Designing a minibinder against haloacid dehalogenase

The target is a haloacid dehalogenase from Actinomycetes, or possibly one domain of it: MAITTVVFDVNETLSDLTPMGARFAALGAPEGLGPLWFAATLREGMAQATGGELTPFAELATATAAGLLRRHGVADPDAGARHVVDGFLELPVHDDVHGGVAALRSAGLRLVTLSNGAASVAERLLGDHGLREQFDAVLSVEDAGIWKPAPASYAYALQACGVDAAESVMVAVHPWDLHGAARAGMATAWLDRHGDTWPGYLTPPTFTVGALPELAGHLA

The starting design is a helical minibinder of 94 residues: QKLTPADRKILNAYFGNPERNKKISKFWRRRADGKNKSYSRTVKLYSEQIADLREHLRKHGDKLSPKGRKILENQLKFLLRMREKYRQLARRSQ

Folding the sequences together gives this model.
């Protein structure tokens, strides 16, 4: 079947989280806490999902940031956590995103997002960068009731789009997201900006590209 | 802080150009099919895109807000970074 719909992961796939380190540094904490904070937030959300539960990303992100700041001796860790989470609302997109979205749109593909974060955060990211009108829907697992990579999260997105899994491709930098999408019957595109090695214990991607504009060549 | 109507028009004229997008997609489809494998061809692709974007900025850049200009400048940054990546790959393949 031909691919008609591209489902994008948002955080780190479209948004560039590199500035989050500076948010921790501004509070006197190590810059290295930026990546740790994001990974710990994801771990907590996925742990909830193993029990069939959902806690919104913003709550997990805030609590995780406060805990890290407290452990590192930051005065007023709760105010610090708000500073960190506010920075998450102001992120840039990766430099391959505008051209890649344009190429996929020109190829006649429907573009949607599916995030473990709130849809409002993705709406703001896309709007702030002049990309929102290129997307047909902005979806969140918070409306699905369970985080990715649980199969029901992808089924929600496919149902919301009215598309069969076989006609859709999940695009992400994260192997765990692509593995979940593959198990839900979707094609998968690994956006491997850094030339990494695919983990052998996960379902291999359908396509691998080094920059987003390259993907349109595989799907057109 | 929002994109102006002029920003949207100028950004769409660049990113939404169907001939540019078809050329880019055709190049990468051919490379995926085992054609256009030369790194120097890839360097040339990016050099042509850099020149085209610089001309677009020269013609229309004074009408862009700072935010609209930043979007095209980020695109130029991407093209320069990718050209350098493939220049390095071309040197290693000698």
């Amino acid at each position: 079947m031909a691919i008609t719909t591209v489902v994008f992961d948002v955080n780190e796939t479209l948004s560039d989280l590199t500035p989050m380190g500076a948010r921790f540094a501004a509070l006197g904490a190590p810059e290295g806490l930026g990546p740790l904070w994001f990974a710990a937030t994801l771990r907590e959300g996925m742990a909830q999902a193993t029990g069939g539960e959902l806690t919104p990303f913003a709550e997990l992100a805030t609590a995780t940031a406060a805990g890290l700041l407290r452990r590192h001796g930051v005065a007023d860790p709760d105010a610090g956590a708000r500073h960190v989470v506010d920075g998450f609302l102001e992120l840039p997109v990766h430099d391959d995103v505008h051209g890649g979205v344009a190429a996929l749109r020109s190829a006649g593909l429907r573009l949607v997002t599916l995030s473990n974060g709130a849809a409002s955060v993705a709406e703001r990211l896309l709007g702030d960068h002049g990309l929102r009108e290129q997307f047909d829907a902005v979806l969140s697992v918070e409306d699905a009731g369970i985080w990715k990579p649980a199969p029901a999260s992808y089924a929600y997105a496919l149902q919301a789009c009215g598309v069969d899994a076989a006609e859709s491709v999940m695009v992400a930098v994260h192997p765990w997201d692509l593995h979940g999408a593959a198990r839900a019957g979707m094609a998968t595109a690994w956006l491997d900006r850094h030339g990494d090695t695919w983990p052998g214990y996960l379902t291999p991607p359908t396509f691998t590209v080094g920059a987003l504009p390259e993907l349109a060549g595989h799907l057109a | 802080q929002k994109l102006t109507p002029a920003d949207r028009k100028i950004l769409n004229a660049y990113f939404g150009n169907p001939e540019r997008n078809k050329k880019i997609s055709k190049f990468w489809r051919r490379r995926a099919d085992g054609k256009n494998k030369s790194y120097s061809r890839t360097v040339k692709l990016y050099s042509e895109q850099i020149a085209d974007l610089r001309e677009h900025l020269r013609k229309h850049g004074d009408k862009l807000s700072p935010k609209g200009r930043k979007i095209l400048e980020n695109q130029l940054k991407f093209l320069l970074r990718m050209r350098e990546k493939y220049r390095q790959l071309a040197r290693r393949s000698q």

The site on the target is mostly helical. One stretch runs from the acidic Asp95 and Asp96 through His98 to a series of small residues: Gly99, Ala102, Ala103, Ser106 and Ala107. A second includes Asp128, His129 and Glu133. A third, from Gly210 to Ala220, offers the nonpolar Ala211 and Pro213 beside another acid, Glu214.

The starting binder meets this surface with three helices. From helix 1, Phe15 lies against the target's His98, Gly99 and Ala102, while Arg8 pairs with Glu133. Helix 2 brings Asn21, Trp28 and Arg29 to the interface, and helix 4 brings Lys67, Ile71, Phe78 and Arg81.

Each candidate is a mutated copy of the best design so far, called the parent, and is judged against it. All structures and outcomes here are computed predictions, and none comes from a lab measurement.

1. Arg29Glu scores far below the parent. Both side chains rest against the target's Gly217 from binder helix 2, so the contacts alone do not explain the drop. The charge is reversed, however, and a plausible reading is that a new acid is unwelcome near the target helix that carries Glu214.

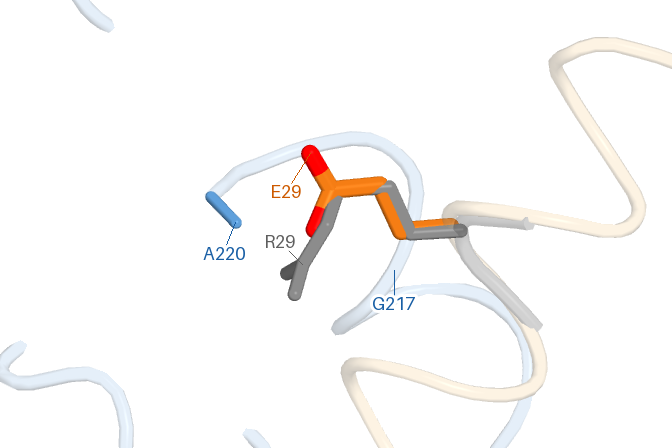
Arg29Glu beside target Gly217 and Ala220, with the old side chain in gray, the new one in orange and target residues in blue. Only one of the repeated predictions is pictured each time, with dashes for its possible hydrogen bonds; the discussion ignores those that don't recur across predictions.

2. Met82Arg is predicted to strengthen binding. The methionine on binder helix 4 only grazes the target's Ala211 and Glu214, whereas the long, positively charged arginine forms a salt bridge with Glu214. Elsewhere, binder Ala32 settles against target His218. The gain probably comes from giving a nearby acid a partner of opposite charge. This candidate becomes the parent.

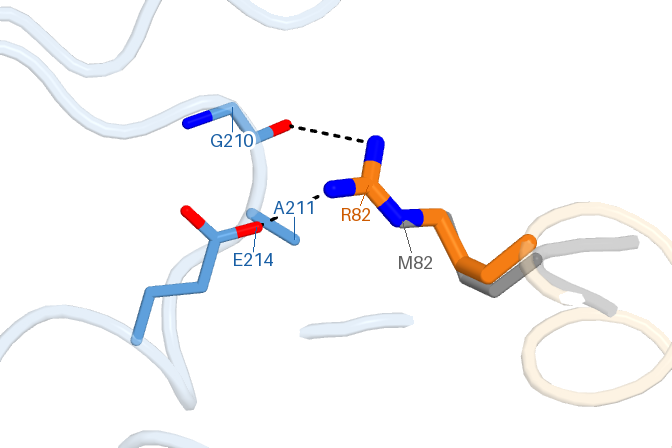
Met82Arg with target Gly210, Ala211 and Glu214.

3. Ile24Tyr + Tyr86Ser is strongly disfavored by the calculation. In the parent, Ile24 on helix 2 brushes target Pro213, and Tyr86 on helix 4 brushes target Glu214. Neither replacement keeps a lasting contact, although binder Phe15 picks up packing on target Ala102. Such faint losses hardly account for the result. The mutations may disturb the binder's own packing, and their effects cannot be separated.

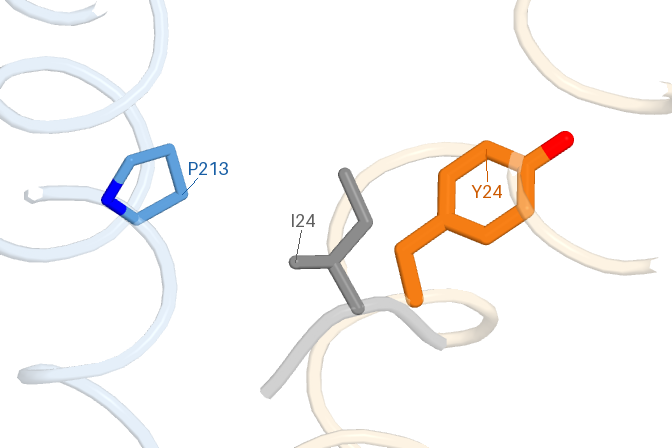
Ile24Tyr with target Pro213.

4. Leu3Lys + Trp28Arg is predicted to weaken binding greatly. The parent sets Leu3, in a loop, against target His129, and Trp28, on helix 2, against target Glu214. With both replaced, the binder can no longer be placed reliably, so there are no new contacts to read. Arginine might seem a natural partner for that glutamate, but the pair trades hydrophobic bulk for flexible, charged side chains, which may remove needed packing.

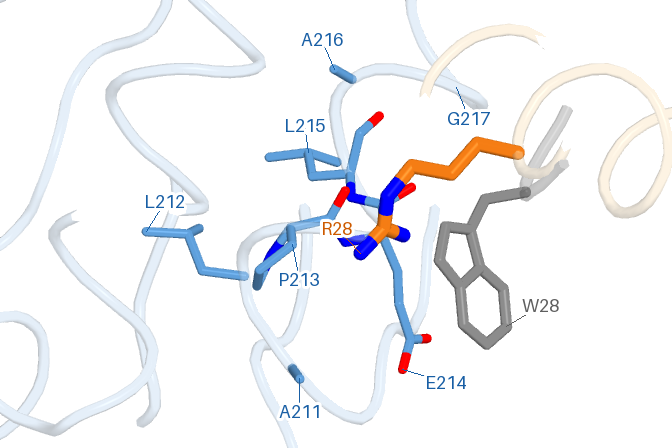
Trp28Arg, with the variant laid onto the parent's pose, beside target residues Ala211 through Gly217.

5. Ser25Ile + Thr42Ala scores above the parent. Ser25, on binder helix 2, makes only glancing contact with the target's Ala103, Ala216 and Gly217. Isoleucine packs against target Ser106 and Ala107, where small side chains plausibly leave room for a larger, nonpolar neighbor. Binder position 42, on helix 3, has no stable contact before or after. That makes Ile25 the likelier contributor, though neither mutation is tested alone. Both join Arg82 in the new parent.

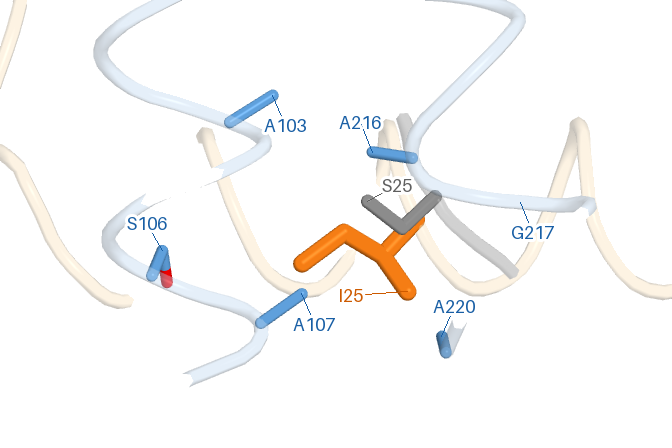
Ser25Ile with target Ala103, Ser106, Ala107, Ala216, Gly217 and Ala220.

6. Arg8Thr leaves the prediction essentially unchanged. Although Arg8 on helix 1 forms a salt bridge in the starting design, in this parent it merely skims the target's Gly127, Gly130 and Glu133. The shorter threonine makes no persistent contact, and apparently there is little to lose. The parent keeps its arginine.

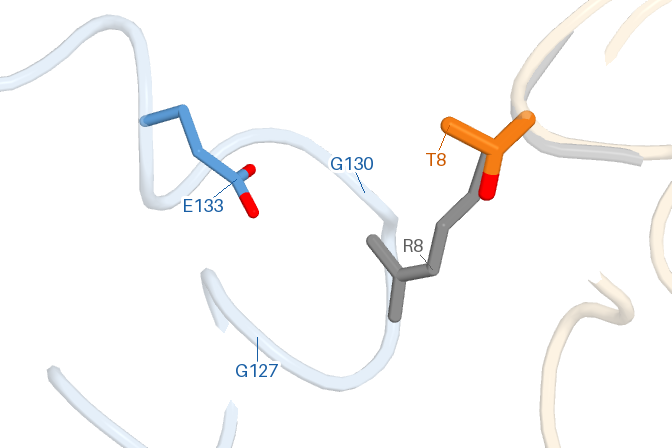
Arg8Thr with target Gly127, Gly130 and Glu133.

7. Arg29Thr + Ile71Asn is predicted to be very harmful. The parent's Arg29 lies on target Gly217 and hydrogen-bonds to the backbone of Ala220; threonine bonds to the Gly217 backbone instead. On binder helix 4, Ile71 packs against target His98, and asparagine replaces that packing with a hydrogen bond. Binder Lys67 also loses its bond to the target's Asp128 backbone, and binder Phe78 loses touch with target Pro213. The new polar contacts seem a poor exchange for this wider loosening, whichever mutation causes it.

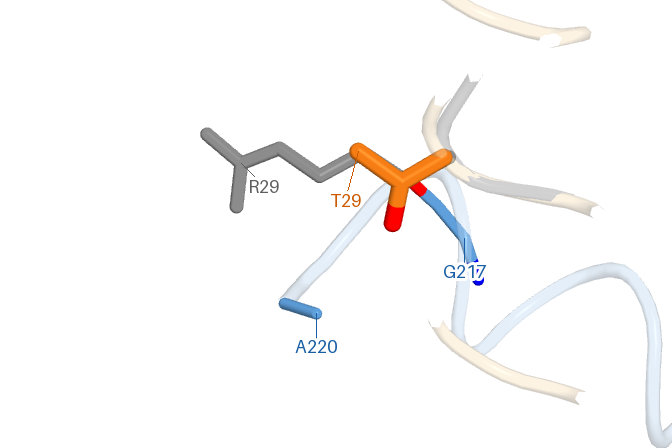
Arg29Thr with target Gly217 and Ala220.

8. Asn21Met + Arg82Leu scores far below the parent. On binder helix 2, methionine extends the asparagine's contact with target Ser106 to Ala102 and Ala103, and binder Phe15 also reaches Ala102. Leucine at binder position 82, however, gives up both the packing on target Ala211 and the salt bridge to Glu214. Given candidate 2, the lost bridge is the leading suspect, but the methionine's own effect remains unknown.

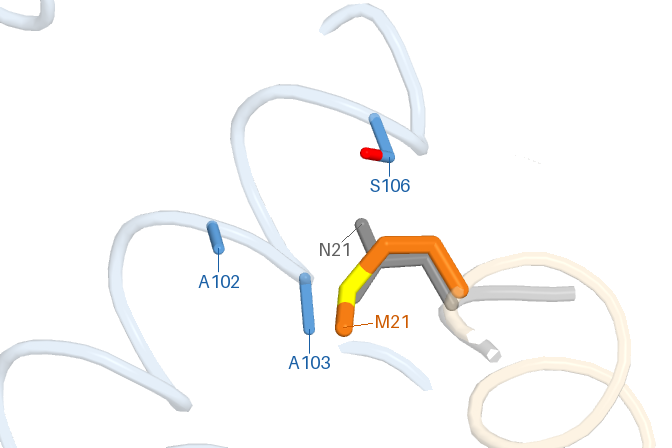
Asn21Met with target Ala102, Ala103 and Ser106.

9. Ile25Gly + Phe78Leu is heavily disfavored by the calculation. In the parent, Ile25 covers target Ser106 and Ala107, while Phe78 on helix 4 spans target Asp95, Asp96, Ala211 and Pro213. The mutant docks differently, with Gly25 just grazing target His98 and Leu78 just grazing target Gln134. Shrinking both side chains probably removes packing that sets the binder's orientation, and glycine may also destabilize helix 2.

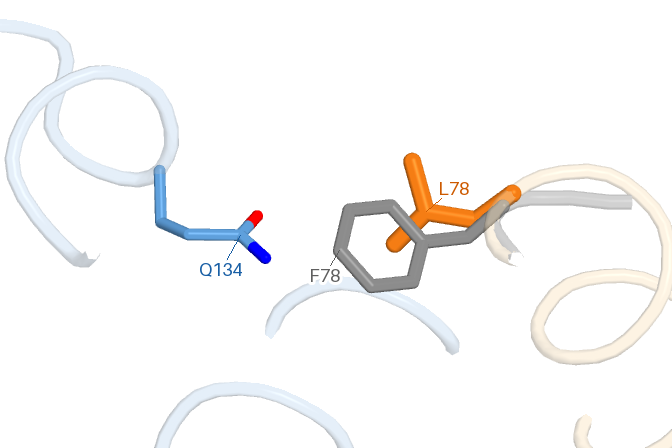
Phe78Leu, with the parent binder laid onto the new pose, beside target Gln134.

10. Arg8Gln + Ile24Phe scores about level with the parent. Both original residues are at the fringe of the interface, and both replacements engage more closely. Binder Gln8 rests on target Gly130 and hydrogen-bonds to its backbone, while binder Phe24 lies against target Pro213 and Glu214. The binder's Tyr46 and Tyr86 also gain hydrogen bonds to that glutamate. It is unclear why these additions bring no predicted benefit, and neither mutation is carried forward.

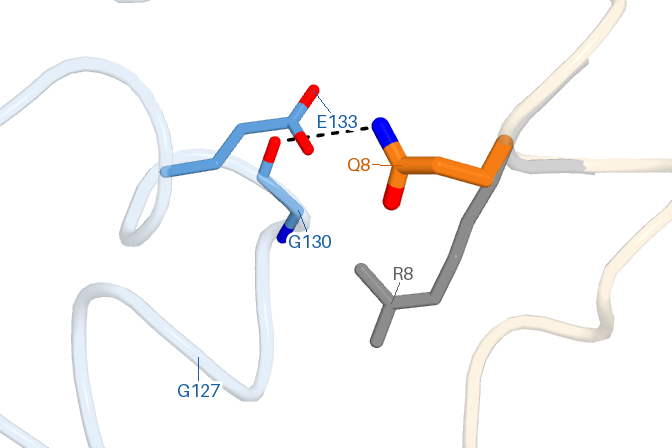
Arg8Gln with target Gly127, Gly130 and Glu133.

11. With Phe15Lys + Arg81Met, predicted binding weakens sharply. The parent's Phe15 lies over target His98 and Gly99, where glycine's lack of a side chain can let a flat ring approach closely. Its Arg81 forms a salt bridge with target Asp95. The candidate removes both the ring and that positive charge, and the calculation finds no dependable bound arrangement. Either loss, or both, could be responsible.

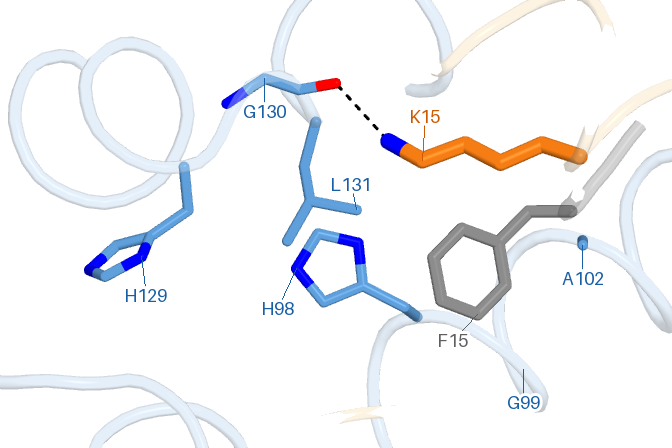
Phe15Lys with target His98, Gly99, Ala102, His129, Gly130 and Leu131.

12. Phe78Val is predicted to do great harm on its own. The binder's phenylalanine bridges two stretches of the target, touching Asp95 and Asp96 in one and Ala211 and Pro213 in the other. With valine, the binder's placement becomes uncertain. Valine is hydrophobic too, so the position appears to need the reach and broad face of the ring, a reading consistent with the leucine in candidate 9.

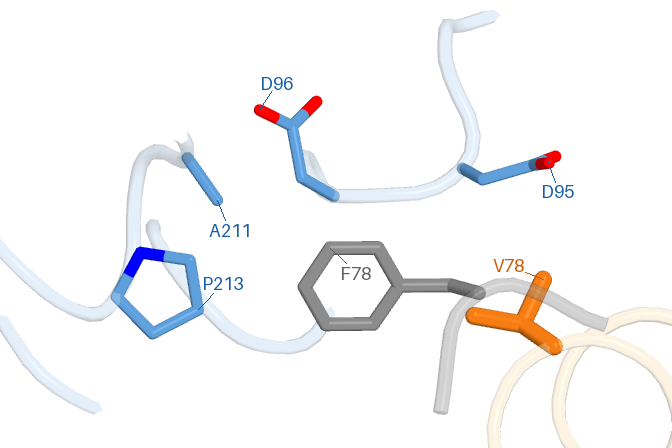
Phe78Val with target Asp95, Asp96, Ala211 and Pro213.

13. Arg29Gln is predicted to be harmless, with no clear gain. Glutamine preserves both the packing on target Gly217 and the hydrogen bond to the Ala220 backbone. This suggests that binder position 29 can do without a positive charge. Because glutamine resembles glutamate in shape, it also supports the idea that negative charge is the problem in candidate 1. The parent retains Arg29.

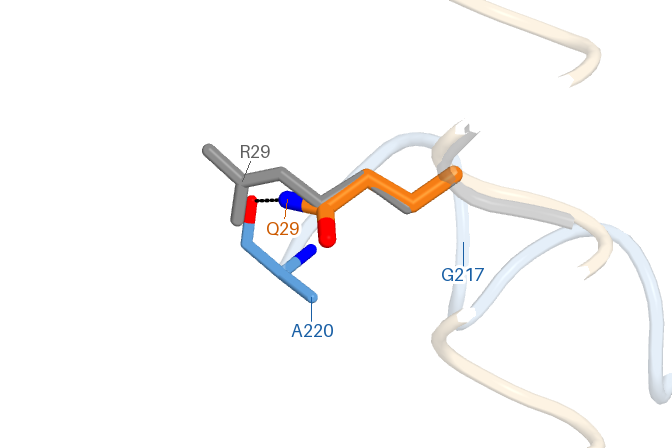
Arg29Gln with target Gly217 and Ala220.

14. Arg29Tyr + Ile71Thr falls far below the parent. Tyrosine still sits against target Gly217 but lacks the bond to the Ala220 backbone. Threonine, like isoleucine, touches target His98, though it is smaller and more polar. The missing hydrogen bond, the reduced nonpolar surface or both may matter. Candidate 7 changes the same two binder positions, so it cannot settle which.

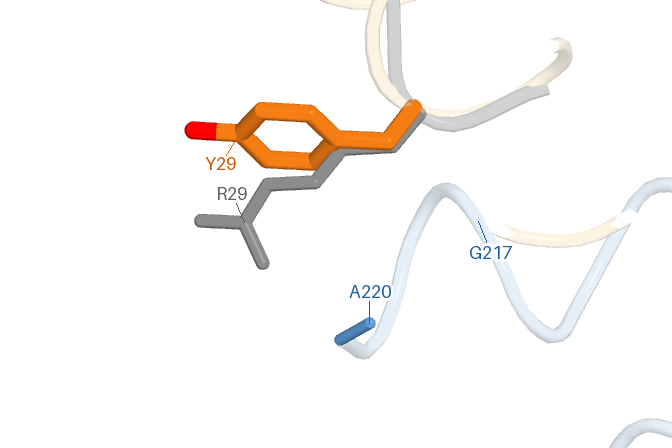
Arg29Tyr with target Gly217 and Ala220.

15. Phe15His + Tyr46Arg is strongly disfavored by the calculation. In the parent, Phe15 covers target His98 and Gly99, while Tyr46 on helix 3 only brushes target Glu214. The mutant yields no trustworthy model of the complex. As in candidate 11, a more polar residue replaces Phe15, which suggests that this patch prefers a nonpolar ring. Both candidates carry a second mutation, however, so the case is not closed.

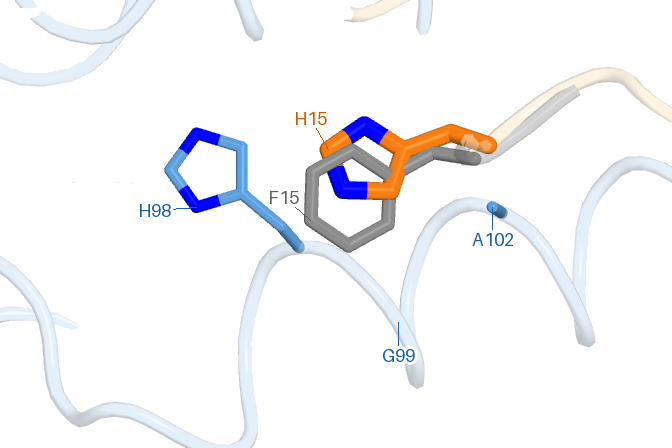
Phe15His, with the variant laid onto the parent's pose, beside target His98, Gly99 and Ala102.

16. Lys77Asn makes no appreciable difference to predicted binding. The lysine on binder helix 4 has only a fleeting contact with target Asp95, and asparagine has no steady partner. That acid already pairs with binder Arg81 in the parent, which may be why the lysine is dispensable. The mutation is not kept.

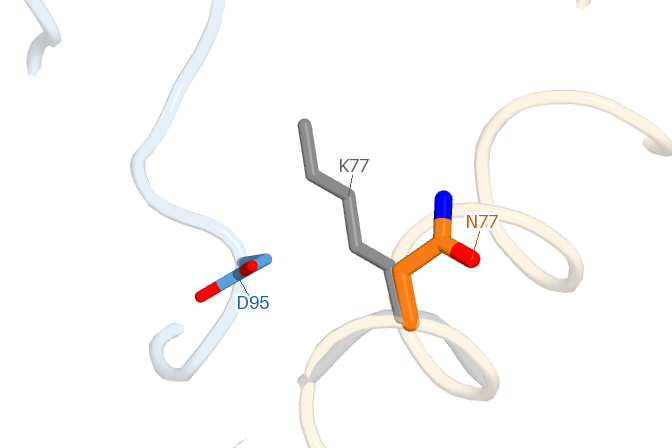
Lys77Asn with target Asp95.

The best design overall is candidate 5, which carries Ser25Ile + Thr42Ala + Met82Arg. It scores far above the starting design, and its interface is predicted with confidence.

Its sequence is: QKLTPADRKILNAYFGNPERNKKIIKFWRRRADGKNKSYSRAVKLYSEQIADLREHLRKHGDKLSPKGRKILENQLKFLLRRREKYRQLARRSQ

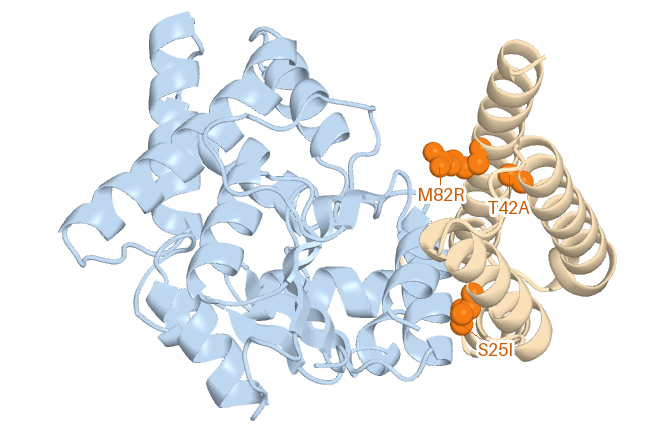
The whole final complex, with the target in pale blue, the binder in pale orange and side chains that differ from the start as orange spheres.

For this target, the predictions favor a binder that combines broad nonpolar packing with well-placed positive charges. The clearest evidence is on binder helix 4, for a large aromatic ring at position 78 spanning the target's Asp95 and Pro213 stretches, and for arginine at 82 to pair with target Glu214. Paired mutations give less direct support for keeping binder Arg81 opposite target Asp95, binder Phe15 and Ile71 around target His98, and binder Ile25 on target Ser106 and Ala107. The same caution applies to the binder's hydrophobic Leu3 and Trp28.

At binder position 29, the predictions favor a long hydrogen-bond donor, arginine or glutamine, that reaches the target's Ala220 backbone. Binder positions 8 and 77 tolerate the neutral polar replacements tried. The changes to avoid, by this calculation, are an acid at 29, a small side chain at 78, and combinations that remove the salt bridges or turn the nonpolar packing residues polar.